Mutating a nanobody against thioredoxin

The target is thioredoxin from Bacilli: MVKEITDATFEQETSEGLVLTDFWATWCGPCRMVAPVLEEIQEERGEALKIVKMDVDENPETPGSFGVMSIPTLLIKKDGEVVETIIGYRPKEELDEVINKYV

The starting nanobody, numbered sequentially rather than by an antibody scheme: QVQLVESGGGLVQAGGSLRLSCAASGRTDSIQFMGWFRRAPGKEREFVATILWSDGITFYTDSVKGRFTISRDHAKNTVSLQMNSLRPEDTAVYYCAALEGMIGPRYAKFYNYWGQGTRVTVSA

Folding the sequences together gives this model.
């Protein structure tokens, strides 16, 4: 299950290992389409990948600091460093290809 | 490179109505939200209402819900704020603002373009 995080917990939750952050909002249709894909990936990858999500309406500071302009945006960090930024909906196959670069 | 021009402000008695309008010109194709903020004398600028240009999804601050209605006109590149049941505490300079991204539509600091403001005074 993809964990919900906040501006206050983002650094703590994303500083180690391979972490994918889903920036989303409740009013965003494509965000709702990507959510079940991310739950499936989290289940399949187990401890190799940590997937978290952040509601940008409640937590605007973090996406702002990374220059996020649109949602959904998926930010992949490896050991605290951003290695990928994926903008917009992508099917699972495309996300898996990107993730496989870093596992 | 986006200019915003407000109109429709004025003096009205409590319980009355006003309609504000904001026309956008220039390079407007990147604008995602257009909305209204206000500044009362001696106070900081506060969020009033905004609308997502593509879908018409709206956001309102709690104190204006049910009284104010934001709407958009694609043909004229305008956003309007219908203000009904006005109260003295609605007295402020109202600013039109435009946001190029989708992050923080309720927070002034994320808005890229601002109008010069139109004064609304609601007398008791």

All structures and binding effects here are computed, not measured.

1. The binder's G101, in CDR3, only grazes the target's M69. Does G101->Y improve or worsen binding? It is predicted to worsen it. The tyrosine settles against M69, and binder P105 and Y107 gain contacts, but binder L52 leaves target W27 and binder I103 leaves target P60. Fitting a large ring here may shift the rest of the interface.

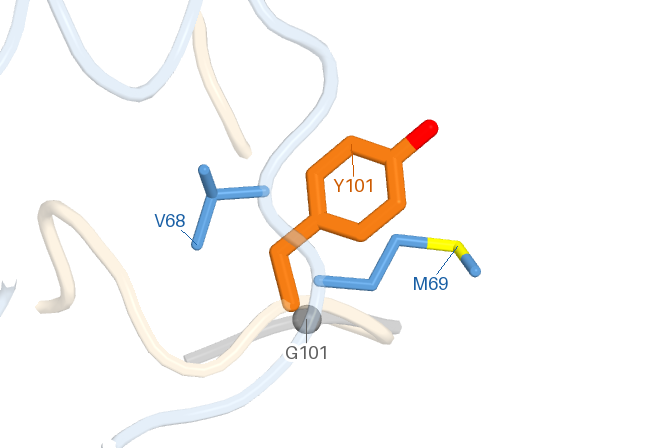
G101->Y beside target V68 and M69, with the old residue in gray, the new one in orange and the target's residues in blue. Each close-up shows one of several predicted models, with close polar atoms joined by dashes; only those that persist from model to model count as bonds in the text.

2. The binder's F110, in CDR3, rests on target P60. If you tried F110->Y, what would you anticipate? Essentially no change in predicted binding, so the parent stays. The ring still meets P60, which suggests there is room for the hydroxyl, although binder R106 loses its salt bridge to target E58.

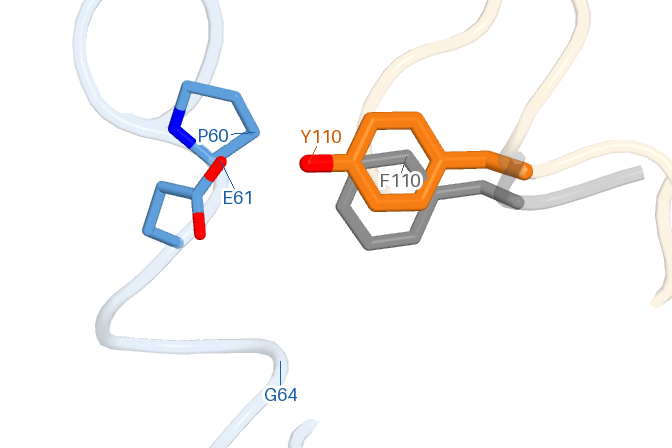
F110->Y with target P60, E61 and G64.

3. In the binder, I57 of CDR2 touches target W27, while in CDR3, I103 nestles among target V56, P60, P63 and V68, and Y107 leans on P60. Is the I57->F, I103->W, Y107->V mutant predicted to bind more strongly? No, it appears to bind far more weakly. It has no reliable placement on the target. Tryptophan may be too large for the isoleucine's niche, but the three effects cannot be separated.

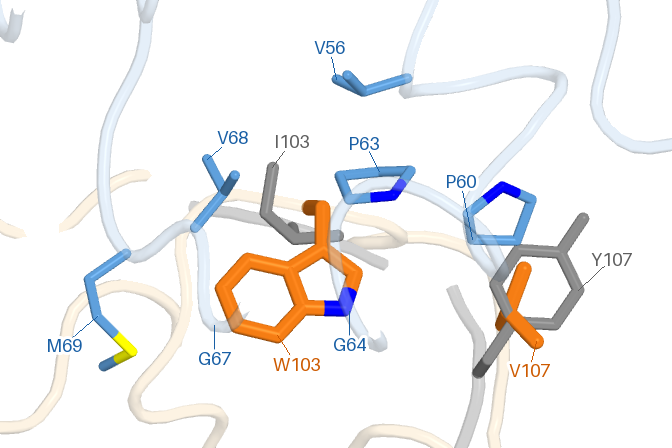
I103->W and Y107->V with target residues including V56, P60, P63 and V68.

4. The binder's P105, in CDR3, just brushes target D57. Is binding preserved, improved or reduced after P105->Y? Greatly improved, in the prediction, and this mutant becomes the parent. The tyrosine lies against D57, while binder I57 slips off target W27. The longer side chain probably covers surface that proline hardly reaches, and removing proline may also relax the loop.

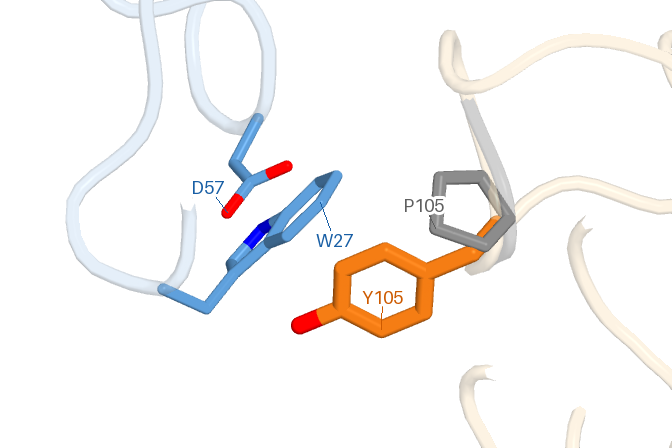
P105->Y with target W27 and D57.

5. Binder M102, in CDR3, touches target W27, S70 and I71 and shares a backbone hydrogen bond with M69. Binder Q32 (CDR1) and A108 (CDR3) make no lasting contact. If I introduce Q32->E, M102->E and A108->V, does binding go down? No, predicted binding goes up, and all three are carried forward. E102 keeps the methionine's contacts and adds a hydrogen bond to the I71 backbone, while E32 and V108 stay out of steady contact. That bond is a plausible cause, though no mutation is tested alone.

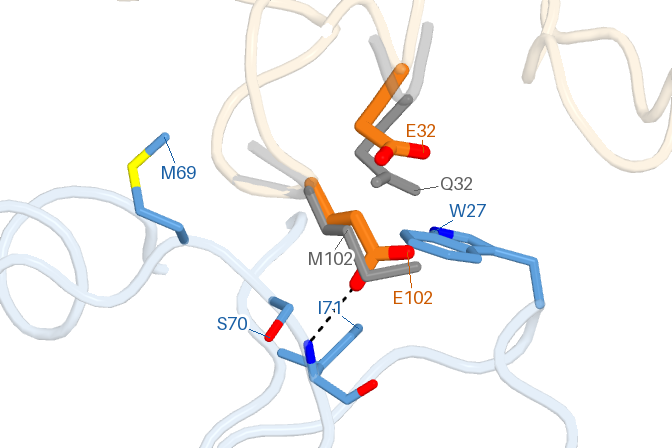
M102->E and Q32->E, shown with target W27, M69, S70 and I71.

6. The binder's F59, in CDR2, sits against target W27. Can you tell whether F59->Y improves or worsens binding? It sharply worsens computed binding. The ring still meets W27, and binder R106 stops resting on target D57, which hardly explains so large a drop. Perhaps the hydroxyl is buried without a partner.

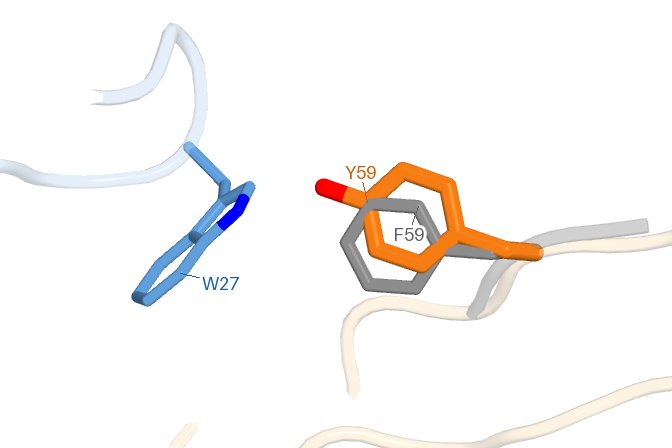
F59->Y beside target W27.

7. Binder F59 and Y107 touch target W27 and P60 respectively, and K109 in CDR3 forms a salt bridge with target E61. What would you expect from F59->Y, Y107->H and K109->V together? A steep predicted decline. No dependable bound arrangement emerges. F59->Y is already costly alone, and valine cannot pair with the negative charge of E61, which may add to the damage.

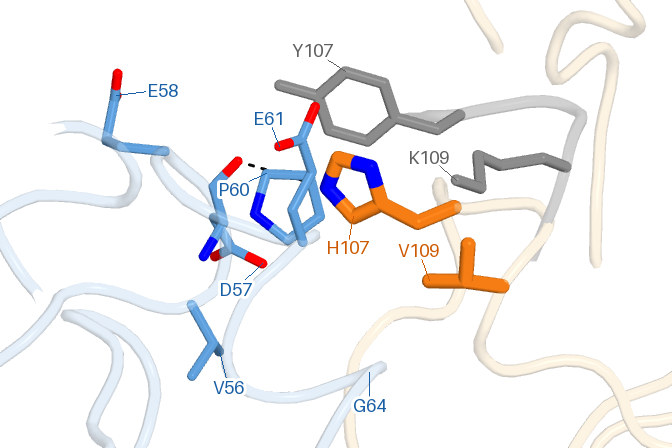
Y107->H and K109->V with target residues including D57, P60 and E61.

8. Binder E102 touches target W27, S70 and I71 and hydrogen-bonds to the backbones of M69 and I71. Is the E102->Y mutant predicted to bind more strongly? No, it looks much weaker. Tyrosine keeps W27, S70 and the M69 bond, and binder I103 now reaches M69, but both the packing and the bond with I71 disappear. The rigid ring probably cannot put an oxygen where glutamate does.

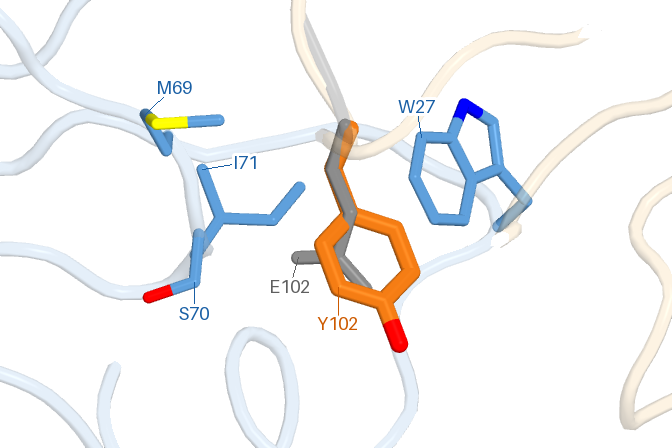
E102->Y with target W27, M69, S70 and I71.

9. In the binder's CDR3, G101 skims target M69, G104 skims target P60, and Y107 rests on P60. Is binding preserved, improved or reduced following G101->M, G104->Y and Y107->V? Greatly reduced, as modelled. M101 still only skims M69 and V107 keeps P60. Y104 touches target P60, P63 and V68 and hydrogen-bonds to the nearby backbone, and binder I103 gains contacts too. Yet binder F33, L52 and E102 all lose target W27, which suggests that new contacts do not make up for disturbing those around the tryptophan.

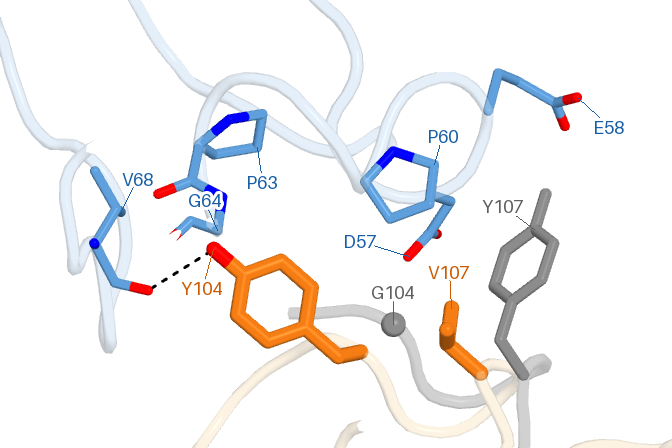
G104->Y and Y107->V with target residues including P60, P63, G64 and V68.

10. Binder Y105 lies against target D57. So if I introduce Y105->N, does binding go down? Yes, it is predicted to drop. Asparagine hydrogen-bonds to D57, and binder R106 trades its bond to the D57 backbone for a salt bridge with that residue. These polar contacts must compete with water and may be worth less than the ring's broad surface.

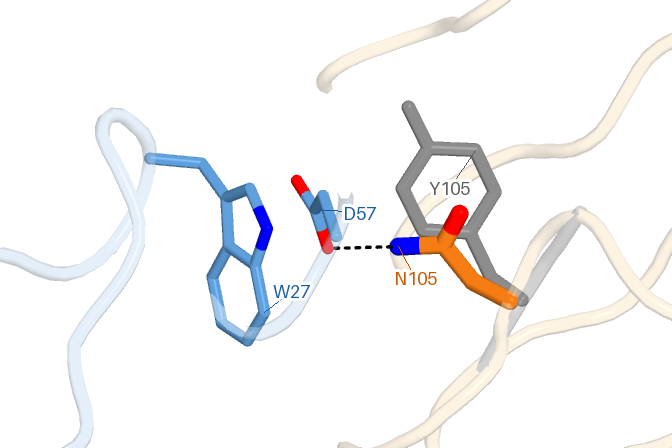
Y105->N with target W27 and D57.

11. Binder E102 holds target W27 and the M69 to I71 stretch, and binder G104 grazes target P60. Binder R106, also in CDR3, rests on target D57, bonds to its backbone and forms a salt bridge with E58. Do E102->R, G104->I and R106->N improve or worsen binding? They are predicted to worsen it severely. With no trustworthy complex to inspect, the reversed charge at 102, the bulk at 104 and the lost charge at 106 are all possible causes.

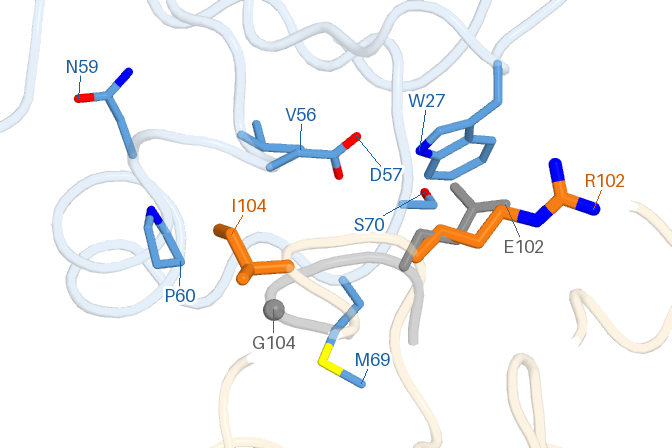
E102->R and G104->I laid onto the parent's pose, near target W27, V56, P60 and M69.

12. Binder G104 lightly touches target P60, binder F110 presses on it, and binder Y105 covers target D57. If you tried G104->A, Y105->L and F110->I, what would you anticipate? A large decline in computed binding. The mutant's position on the target is uncertain, so contacts offer no explanation. Losing the aromatic rings could matter, as could losing glycine's flexibility.

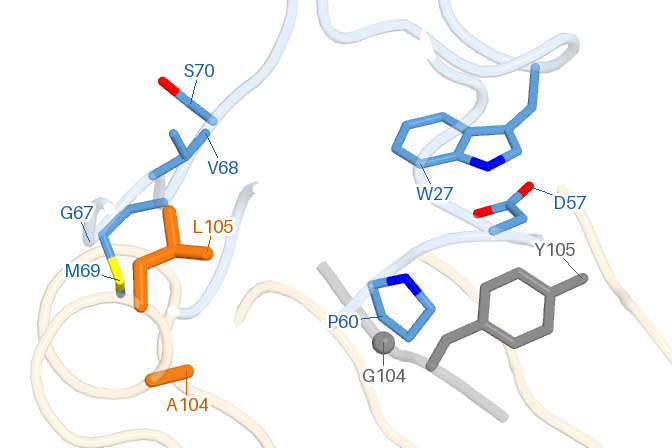
Y105->L and G104->A laid onto the parent's pose, near target W27, D57 and P60.

13. Binder I103 sits among target V56, P60, P63 and V68. Is the I103->M mutant predicted to bind more strongly? No, it appears far weaker. Methionine keeps V56, P63 and V68 but exchanges P60 for M69. Both side chains are hydrophobic, so shape is the likely issue: compact, branched isoleucine may fill this patch better than a flexible chain.

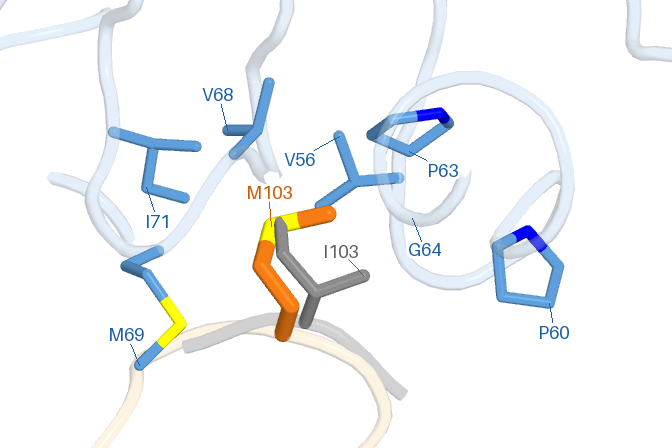
I103->M with target residues including V56, P60, P63, V68 and M69.

14. Binder G104 brushes target P60, binder R106 engages target D57 and E58, and binder K109 pairs with target E61. Is binding preserved, improved or reduced after G104->L, R106->F and K109->R? Heavily reduced, by prediction. No convincing complex forms. Arginine keeps the charge at 109, so crowding at 104 and the missing charge at 106 are the likelier, though unproven, causes.

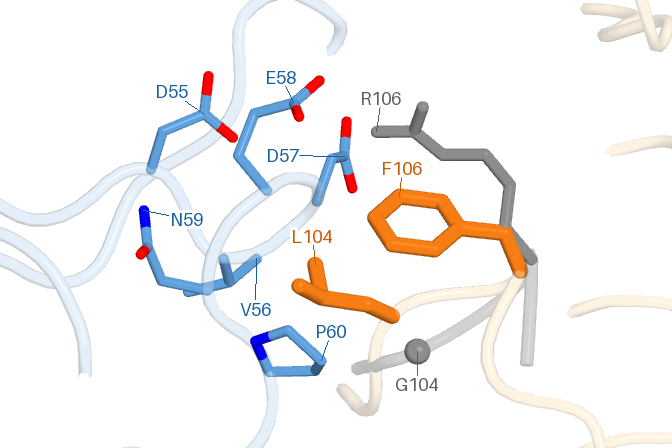
G104->L and R106->F laid onto the parent's pose, beside target D55 through P60.

15. Binder G101 makes only glancing contact with target M69. If I introduce G101->S, does binding go down? No, it is predicted to go up, and this mutant becomes the parent. Serine touches M69 and hydrogen-bonds to its backbone, and binder I103 also reaches M69. Unlike tyrosine, serine seems small enough to add a contact without displacing its neighbors.

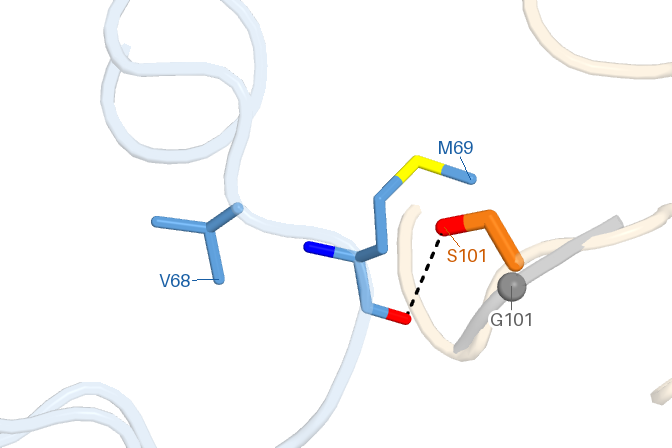
G101->S with target V68 and M69.

16. Binder E102 contacts target W27 and M69 to I71. Binder Y105 and R106 both rest on target D57, with R106 also bridging to E58. Can you tell whether E102->F, Y105->D and R106->W improve or worsen binding? They greatly worsen modelled binding. The binder cannot be placed with any certainty. Adding a negative charge and removing a positive one beside D57 and E58 may cause repulsion, and phenylalanine's side chain cannot hydrogen-bond to I71.

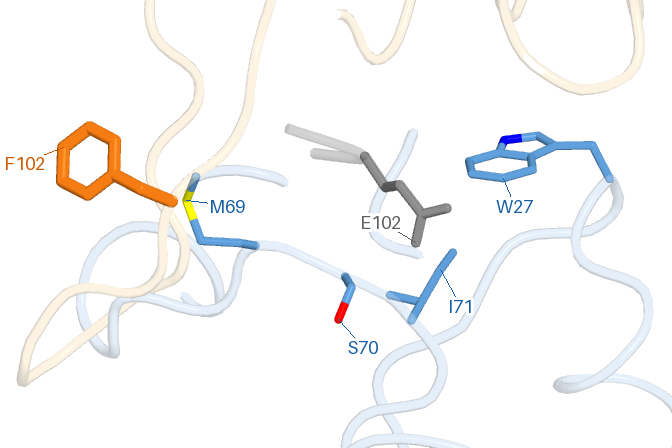
E102->F laid onto the parent's pose, with target W27, M69, S70 and I71.

17. Binder E102 bonds to the backbones of target M69 and I71 while touching W27 and S70. What would you expect from E102->I? A large decline in predicted binding. Isoleucine touches all these residues but makes neither hydrogen bond. Binder S101 also loses its bond to M69, and binder I103 and R106 lose contacts. Hydrophobic contact alone apparently cannot keep this part of the loop aligned.

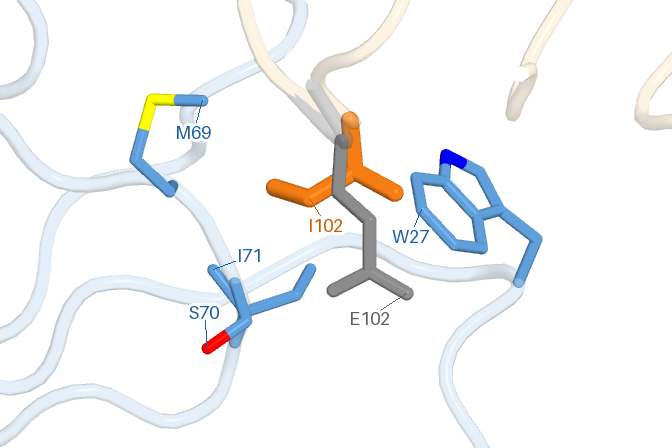
E102->I with target W27, M69, S70 and I71.

18. Binder G104 scarcely meets target P60. Is the G104->A mutant predicted to bind more strongly? No, it appears to bind much more weakly. Alanine only grazes target V56 and P60, while binder I103 loses P60 and binder R106 no longer rests on target D57. The loop may need a backbone shape that only glycine adopts easily, which would fit the poor showing of every mutant that replaces it.

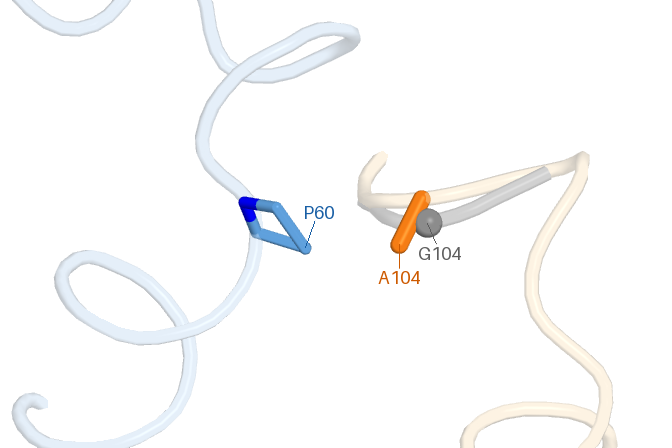
G104->A beside target P60.

The best design overall is mutant 15, which carries Q32->E, G101->S, M102->E, P105->Y and A108->V. It is predicted to bind far better than the starting nanobody, with a confidently modelled interface.

Its sequence is: QVQLVESGGGLVQAGGSLRLSCAASGRTDSIEFMGWFRRAPGKEREFVATILWSDGITFYTDSVKGRFTISRDHAKNTVSLQMNSLRPEDTAVYYCAALESEIGYRYVKFYNYWGQGTRVTVSA

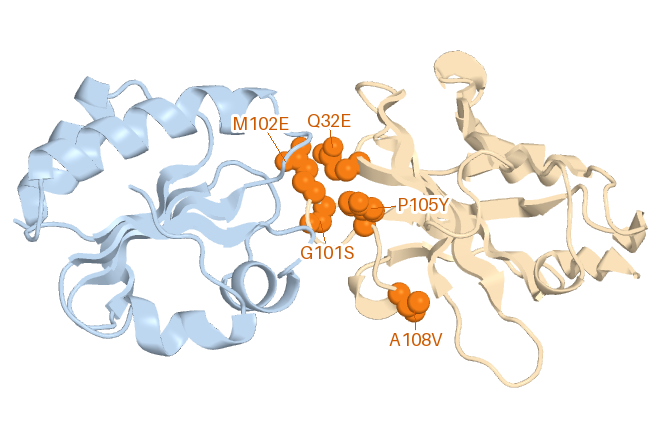
The final complex, with the target in pale blue, the binder in pale orange and the side chains that differ from the start as orange spheres.

For this target, the predictions favor an interface carried mainly by the binder's CDR3. A small serine at 101 and a glutamate at 102 hydrogen-bond to the target's backbone at M69 and I71. Isoleucine at 103 fits the target's hydrophobic patch of V56, P60, P63 and V68, and position 104 is best left as glycine. Tyrosine at 105 covers target D57 and fares better than proline or asparagine.

Around that core, the favored design sets positive side chains, R106 and K109, opposite target E58 and E61, and aromatic ones, Y107 and F110, on target P60. The evidence for 106, 107 and 109 is softer, since they change only alongside other positions, while 110 accepts tyrosine too. Binder F33, L52 and F59 give target W27 a nonpolar surface to lie against.

The predictions argue against a hydroxyl on binder F59, a large ring at 101, aromatic or branched hydrophobic residues at 102, methionine at 103 and even a methyl group at 104. They also disfavor gaining new contacts at the expense of those with target W27 or the backbone from M69 to I71.